The target was a DUF4276 family protein from Bacillota: MSKNIYHFFVEGEGERAIINTLKTDFQCIQAGKVDVFNVIQNKLNKNILMKLKPGTIVILVFDTDKDETDILDYNLHFLKKQSNVKKVIIIPEVKNLEDELVRSCNIANVKELMKSKSNSEYKSDLAKCKNLKQVLINHHFDINSFWNQNPKGAFTKYKNDSNLIKK

The starting binder was a 121-residue nanobody: QVQLVESGGGSVQAGGSLRLSCAASGVIDSLNEMGWFRQAPGKQREFVAAIILNSGSTYYADSVKGRFTITRDNAKNTMYLQMDSLKPEDTAVYYCNASTITFPSWEDRYWGQGTQVTVSS

Predicted complex (target, then binder):
């Protein structure tokens, strides 16, 4: 096959739900398998990566609301040594999924998106949502405003490469 | 474009020391990592050491830990590999390598021309 193989590692179930909707229902990003794995807090290892097909493009989606990058640096270095990884694309969230949704939807806070009891419960509500595409449409979701920022502070050098996967 | 120029290779007796240099020039703002690989005759190119340009974090192959030290001079965009307690097994052509955070495939990474290191017993 001549098509690229993509594999997402994402911070949480909220990102998984959004990415599944974007790749499948909107078809506005590249399709690929999605694993929940927080690359800021956890080190990748051979057991996690040995399932990747040769030539896989790995996409890292991570929050930038913390101030340490040492585990992310290790993960990037580790990925560069794997023979089955063709390329790594990074998508820093600025600063997290909540901020990305507020910026890309016509909402003041994330509980408005899911009509959640609180902002802390929106991730569970997001993961359970049966028709997330329509919810995003109703709140005027704009893919061009989603994942369109570069982080500051400790993550200043981790430039957003989401345009490599947006259609 | 990024260009990498190595220097500092040579011949030394076992137990001796050498210091390799790699100067980076061109469009270097996007680089995330610089490092060294080596290739002995009849063997595959293997990882030696790397430094993350943003944080200064360093990584080493197990075979060189405690003997080799990678550093860099940000002002000169130059990376160094201090090689101490050299063994005949360290004999190889040493290649400087640089890559971006969003790295391309092996053939799209930046490589120097190599510098020979020979350790005699």
């Amino acid at each position: 096959m001549s098509k690229n193989i993509y594999h997402f590692f994402v911070e949480g179930e909220g990102e998984r739900a959004i990415i599944n909707t974007l790749k499948t229902d909107f078809q506005c990003i590249q399709a690929g398998k999605v694993d929940v794995f927080n690359v800021i807090q956890n080190k990748l290892n051979k057991n996690i990566l040995m399932k990747l097909k040769p030539g896989t493009i790995v996409i890292l989606v991570f929050d930038t609301d913390k101030d340490e990058t040492d585990i992310l640096d290790y993960n990037l270095h580790f990925l560069k040594k794997q023979s089955n990884v063709k390329k790594v694309i990074i998508i820093p969230e600025v600063k997290n999924l909540e901020d990305e949704l507020v910026r890309s939807c016509n909402i003041a806070n994330v509980k408005e998106l899911m009509k959640s009891k609180s902002n802390s419960e929106y991730k569970s509500d997001l993961a359970k949502c049966k028709n997330l595409k329509q919810v995003l449409i109703n709140h005027h979701f704009d893919i061009n405003s989603f994942w369109n920022q570069n982080p500051k502070g400790a993550f200043t050098k981790y430039k957003n490469d989401s345009n490599l996967i947006k259609k | 474009q990024v260009q990498l120029v190595e220097s500092g290779g040579g011949s030394v007796q076992a137990g001796g020391s050498l210091r390799l240099s790699c100067a980076a020039s061109g469009v270097i703002d996007s680089l995330n990592e610089m490092g060294w690989f080596r290739q002995a005759p009849g063997k595959q190119r293997e990882f030696v050491a790397a430094i993350i340009l943003n944080s200064g974090s360093t990584y080493y192959a197990d075979s060189v830990k405690g003997r080799f030290t990678i550093t860099r001079d940000n002002a000169k965009n130059t990376m160094y590999l201090q090689m101490d307690s050299l063994k005949p097994e360290d004999t190889a052509v040493y290649y400087c390598n640089a890559s971006t955070i969003t790295f391309p495939s092996w053939e799209d990474r930046y490589w120097g021309q190599g510098t020979q290191v020979t350790v005699s017993s």

Residues are numbered sequentially along each chain, not by an antibody scheme. The site on the target combined a helical stretch (D73, Y74, L76, H77, K80), the neighboring K86 and strand residues K87 to I90, and a loop carrying K157, Y158 and D161. The nanobody's CDR1 and CDR2 lay mainly against the helix, while CDR3 reached across to the strand.

All structures and binding effects described here came from computational prediction, and none was measured. Each step was compared with the parent, the best design up to that point.

## Step 1: F103V

F103V lowered predicted affinity. In the parent, this CDR3 phenylalanine rested against target K80, K87 and V88. With valine the complex could not be modelled reliably, perhaps because the short side chain no longer spanned helix and strand.

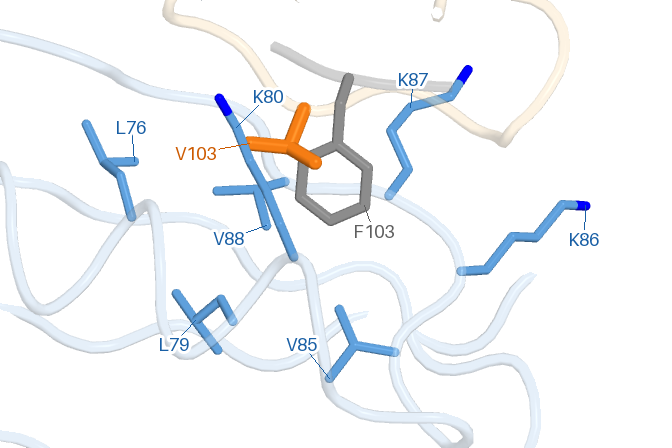
F103V near target K80, K87 and V88, with the old side chain in gray, the new one in orange and target residues in blue. These views use one predicted model apiece and draw its polar contacts as dashes; some don't hold up in repeat predictions, and the text doesn't count them.

## Step 2: F103M

F103M underperformed in silico and left the binder's placement uncertain. Methionine is longer than valine and also nonpolar, so greasiness and reach apparently could not replace the ring in this version of the loop.

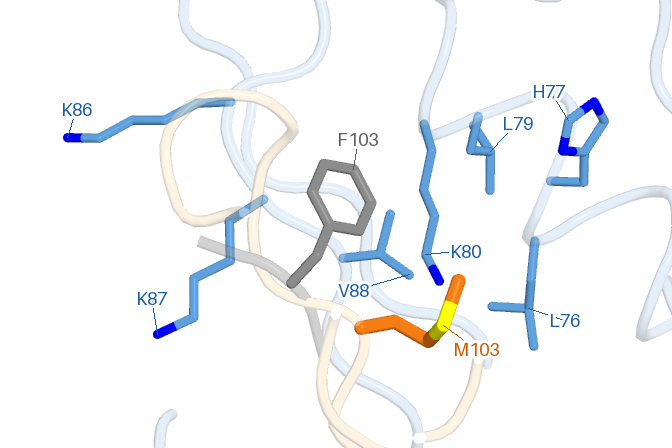
F103M laid onto the parent's pose, near target K80, K87 and V88.

## Step 3: N54V

With N54V in CDR2, the modelled interaction got weaker. The asparagine had leaned on target K157, and no dependable arrangement emerged without it. A branched nonpolar group may suit this lysine-bearing loop less well than a small amide.

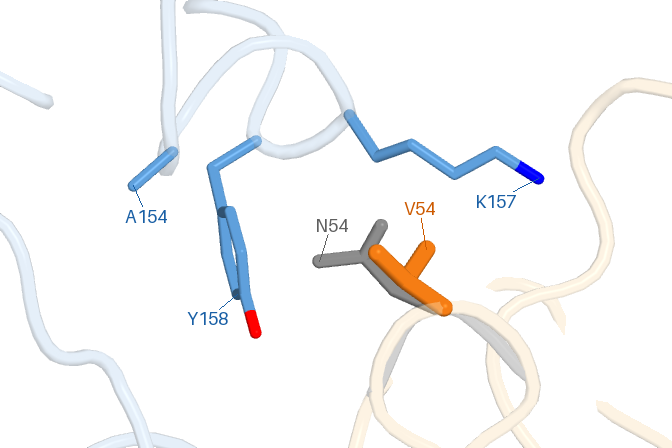
N54V laid onto the parent's pose, beside target A154, K157 and Y158.

## Step 4: N32K/F103V

N32K/F103V was predicted to destabilize the complex, and its geometry was unresolved. N32 in CDR1 had hydrogen-bonded to target K80, which a lysine might repel. F103V had already underperformed alone, however, so the lysine's share was unknown.

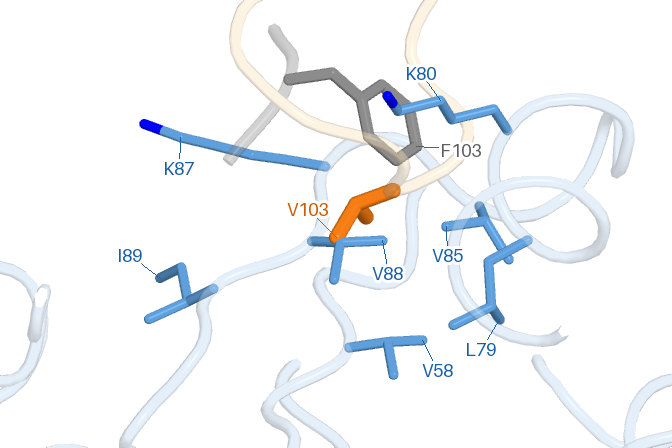
F103V from the double variant, laid onto the parent's pose near target K80, K87 and V88.

## Step 5: Y59L

Predicted affinity decreased with Y59L. The CDR2 tyrosine had covered target Y74 and H77 and hydrogen-bonded to the Y74 backbone. Leucine has neither ring nor hydroxyl, which may explain why no convincing binding mode was found.

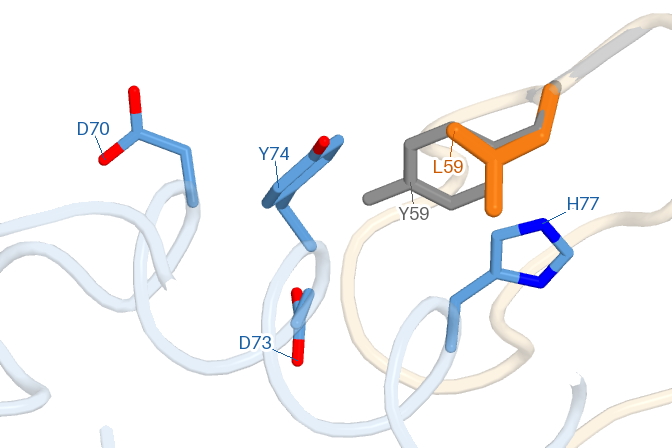
Y59L laid onto the parent's pose, near target D73, Y74 and H77.

## Step 6: S55K

S55K underperformed the parent in silico. The CDR2 serine had donated a hydrogen bond to target D73. Lysine could in principle pair with that acid, but the variant did not dock convincingly, suggesting too little room for a long side chain.

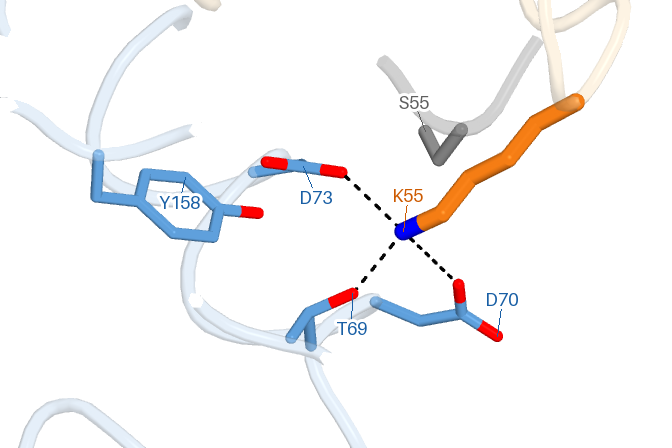
S55K near target T69, D70 and D73.

## Step 7: N54Y/S99N

The modelled interaction weakened with N54Y/S99N. Both side chains grew, one against target K157 and the other, in CDR3, where serine had hydrogen-bonded to target K80. Crowding at either was plausible, but the prediction was too uncertain to show it.

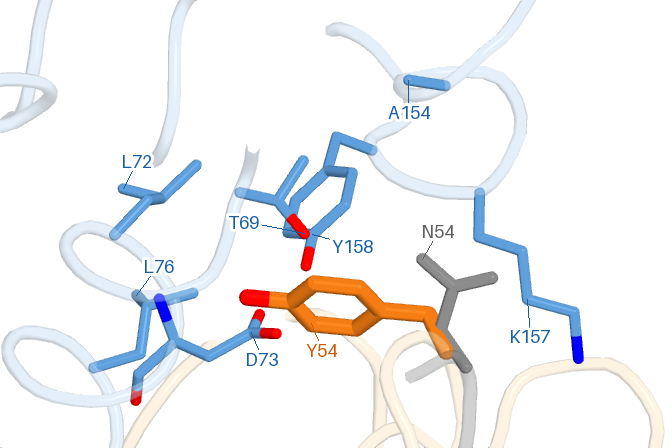
N54Y from the double variant, laid onto the parent's pose near target K157 and Y158.

## Step 8: N32Y/N54R

N32Y/N54R had lower predicted affinity and no well-defined orientation. It removed the asparagine that bonded to target K80 and put a positive charge next to target K157. Repulsion there was possible, though neither substitution was tested alone.

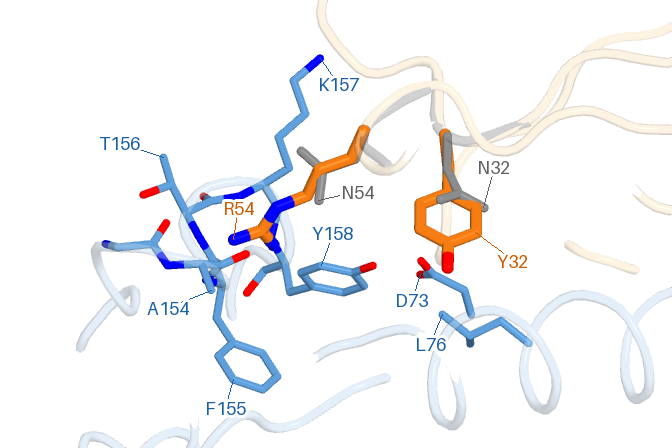
N32Y/N54R laid onto the parent's pose, near target D73, L76, K157 and Y158.

## Step 9: S99F/F103M

S99F/F103M was predicted to destabilize the complex, again without a trustworthy structure. Phenylalanine could not keep the serine's hydrogen bond to target K80, but F103M might have accounted for the loss by itself. The starting design remained the parent.

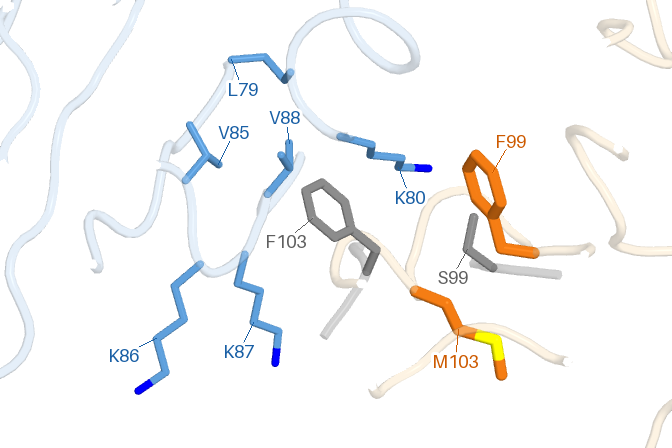
S99F/F103M near target K80, K87 and V88.

## Step 10: N32F

N32F increased predicted affinity. The asparagine's hydrogen bond to target K80 gave way to a ring lying against target D73, L76 and K80. Covering the leucine and the lysine's hydrocarbon stem apparently outweighed that bond and two others that disappeared: the salt bridge from binder E33 to K80, and the backbone bond from binder S105 to target K86. This variant became the parent.

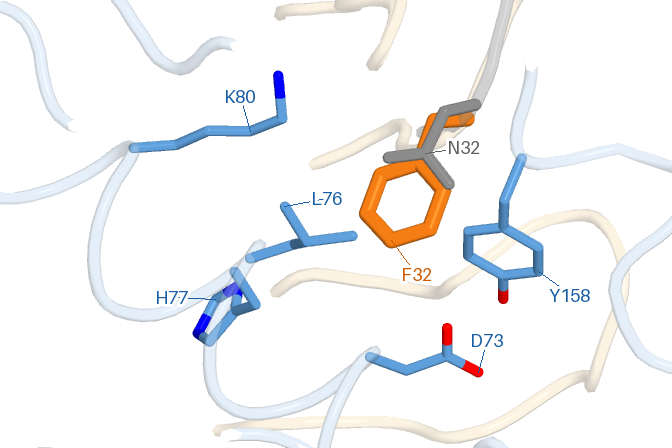
N32F against target D73, L76 and K80.

## Step 11: N54Y/Y59L

Predicted affinity fell sharply with N54Y/Y59L, and the binder could no longer be placed with confidence. N54 had only grazed target K157 and Y158, whereas Y59 sat against target Y74 and H77. Given step 5, losing that tyrosine probably contributed, although the pair did not separate the effects.

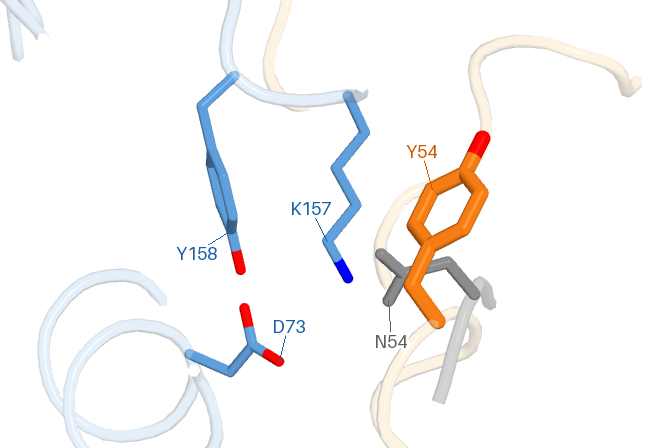
N54Y from the double variant, near target D73, K157 and Y158.

## Step 12: P104Y

P104Y left predicted affinity essentially unchanged. The CDR3 proline had touched target K87, while tyrosine contacted both K86 and K87 and hydrogen-bonded to the latter. The added contacts brought no evident benefit, and the substitution was not kept.

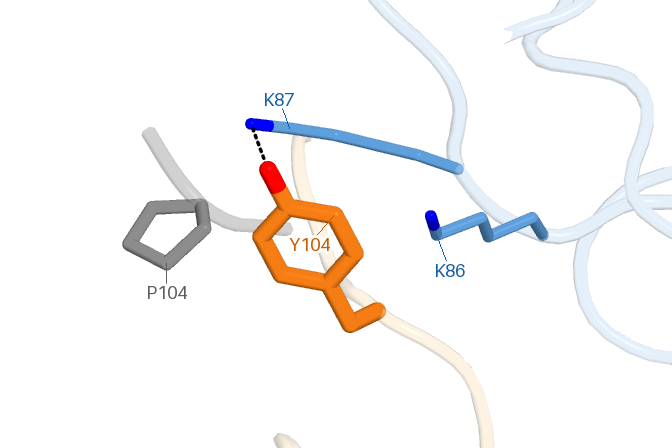
P104Y beside target K86 and K87, with the parent laid onto the new pose.

## Step 13: F32A/E33D

F32A/E33D made the modelled interaction much weaker and its structure unreliable. Alanine removed the ring from target D73, L76 and K80, while aspartate shortened the side chain that had hydrogen-bonded to target H77. Either could have loosened CDR1's hold on the helix.

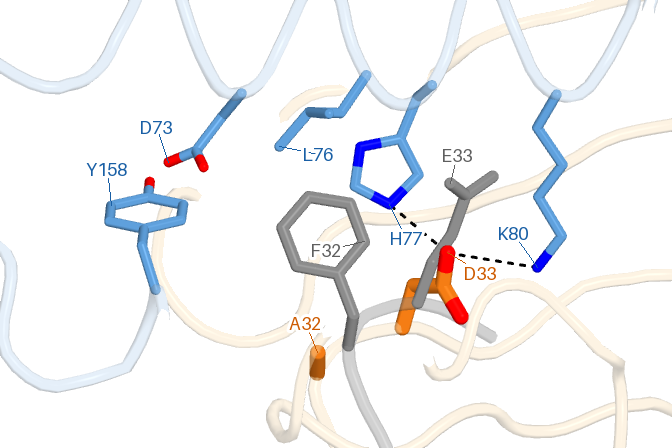
F32A/E33D near target D73, L76, H77 and K80.

## Step 14: S30D/P104V

S30D/P104V outperformed the parent in silico and replaced it. Position 30 in CDR1 had no persistent target contact before or after. V104 extended beyond the proline's contact with target K87 to reach K80, V85 and V88. Binder T102 and F103 also settled against K87, and T102 formed a backbone-to-backbone hydrogen bond with V88. Removing proline may have let CDR3 fit the strand more closely, but an indirect contribution from D30 could not be excluded.

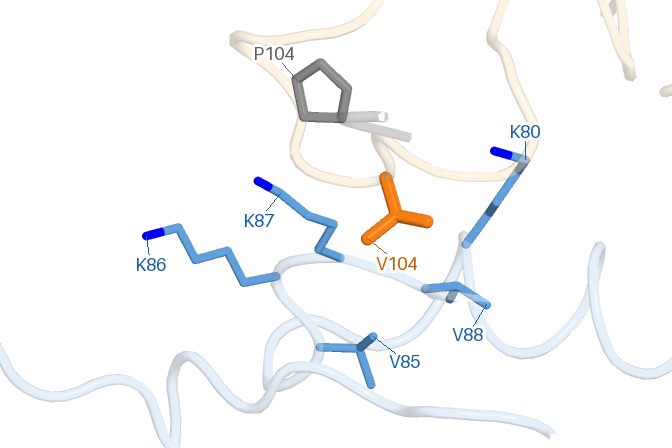
P104V among target K80, V85, K87 and V88, with the parent laid onto the new pose.

## Step 15: F32N

Reverting with F32N lowered predicted affinity substantially. The ring had contacted target D73, L76, K80 and now Y158. Asparagine restored its hydrogen bond to K80, and binder E33 regained its salt bridge, but binder T102 lost its contact with target K87 and its bond to D161. As in step 10, nonpolar coverage seemed worth more here than the polar bonds.

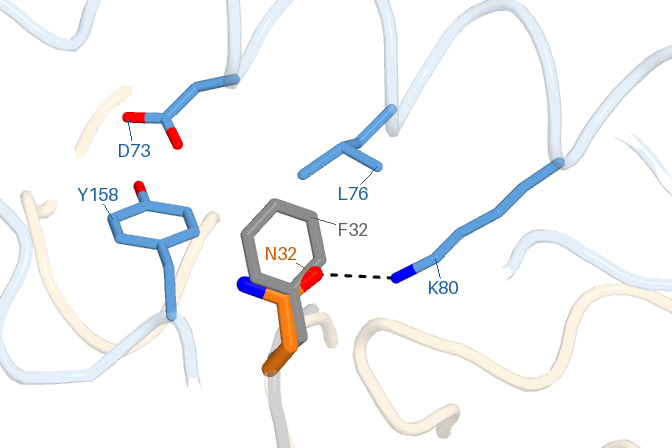
F32N near target D73, L76, K80 and Y158.

## Step 16: T102Q/F103Q

T102Q/F103Q was predicted to stabilize the complex greatly and became the parent. Q102 kept the threonine's backbone pairing with target V88 and hydrogen bond to D161, and now lay against D161 instead of K87. Q103 also left K87, and its backbone hydrogen-bonded to target K80.

Elsewhere, binder E33 gained contact with K80 and binder S105 bonded to the K86 backbone. Binder F32 and F47 lost touch with target Y158 and K81, respectively, and binder Y59 lost its bond to the Y74 backbone. Neither glutamine could be credited alone. Unlike in steps 1 and 2, the ring at 103 was dispensable, perhaps because V104 now covered K80, K87 and V88.

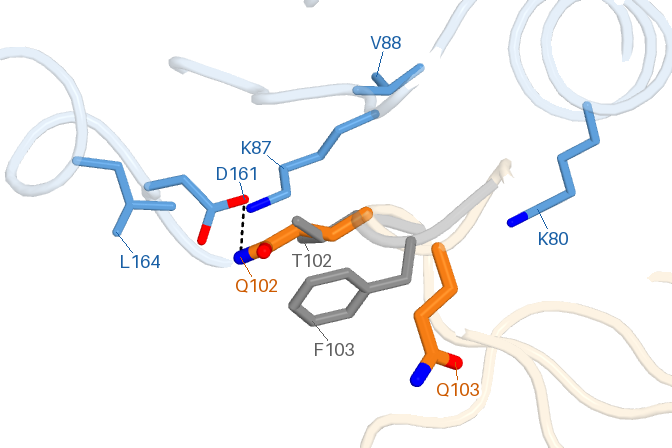
T102Q/F103Q near target K80, K87, V88 and D161.

## Step 17: R109P

R109P decreased predicted affinity. The CDR3 arginine had hydrogen-bonded to the backbone of target K80, whereas proline made no lasting contact. Binder E33 and S99 also lost interactions with K80, and V104 left target V88. The contacts of F32, F47 and Y59 lost in step 16 returned without compensating, suggesting that R109 helped hold CDR3 around K80.

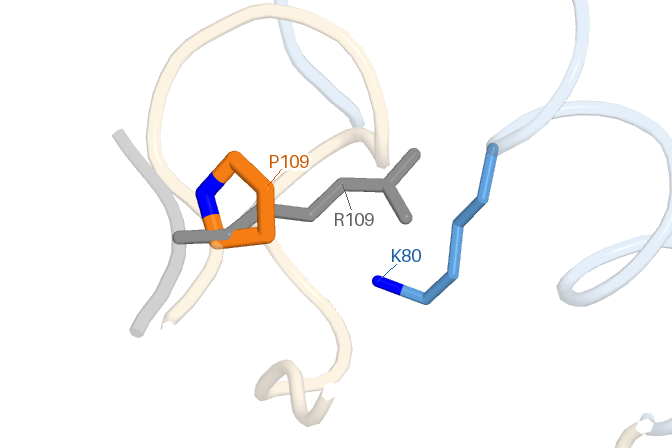
R109P near target K80.

## Step 18: I52S/Y59N

The modelled interaction got weaker with I52S/Y59N in CDR2. S52 hydrogen-bonded to target D73, where isoleucine had packed, and N59 kept target H77 but lost Y74. Binder N54 gained contact with target Y158. The smaller side chains probably covered the helix less well, though their separate effects were unknown.

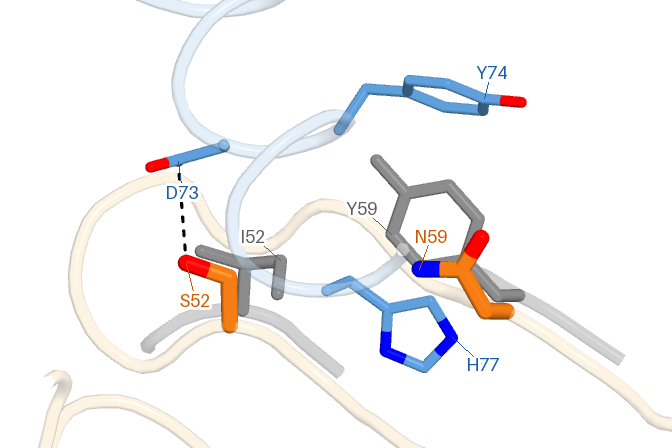
I52S/Y59N near target D73, Y74 and H77.

## The final design and the target's preferences

The best design came from step 16 and carried S30D/N32F/T102Q/F103Q/P104V. It far outperformed the start in silico, with a confidently modelled interface.

Final sequence: QVQLVESGGGSVQAGGSLRLSCAASGVIDDLFEMGWFRQAPGKQREFVAAIILNSGSTYYADSVKGRFTITRDNAKNTMYLQMDSLKPEDTAVYYCNASTIQQVSWEDRYWGQGTQVTVSS

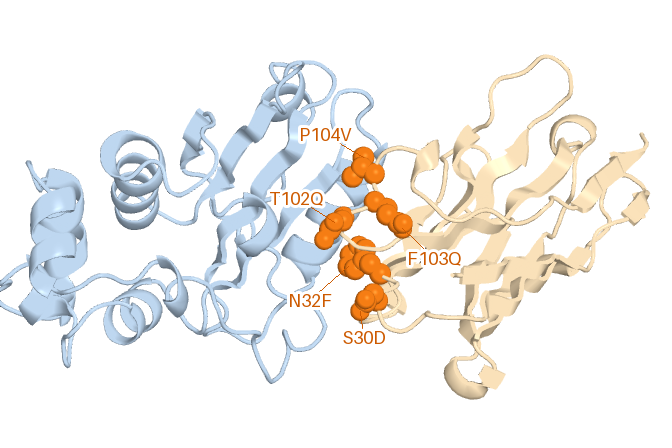
The final complex, with the target in pale blue, the binder in pale orange and side chains that differ from the start as orange spheres.

Along the target helix, the predictions favored nonpolar coverage, most clearly phenylalanine at binder position 32 over L76 and K80. They also favored keeping Y59 against target Y74 and H77 and the small hydroxyl of S55 at target D73. Binder E33 and F47 at H77, I52 at D73 and N54 at the K157 loop completed this side.

Target K80 was the hub, hydrogen-bonded by binder S99, R109 and the backbones of T100 and Q103. Toward the strand, the predictions favored compact nonpolar V104, introduced with D30, and the glutamine pair at 102 and 103, with Q102 linking target V88 and D161. Binder I101, never varied, rested on target L76, I90 and Y158.

The predictions disfavored asparagine at 32, valine at 54, lysine at 55, leucine at 59 and proline at 109, as well as valine or methionine at 103 in the original loop. Bulky residues at 54 or 99 and smaller ones at 33 or 52 also fared poorly, but were tested only in pairs. An added hydrogen bond did not by itself raise predicted affinity, particularly when it came at the cost of packing on the helix.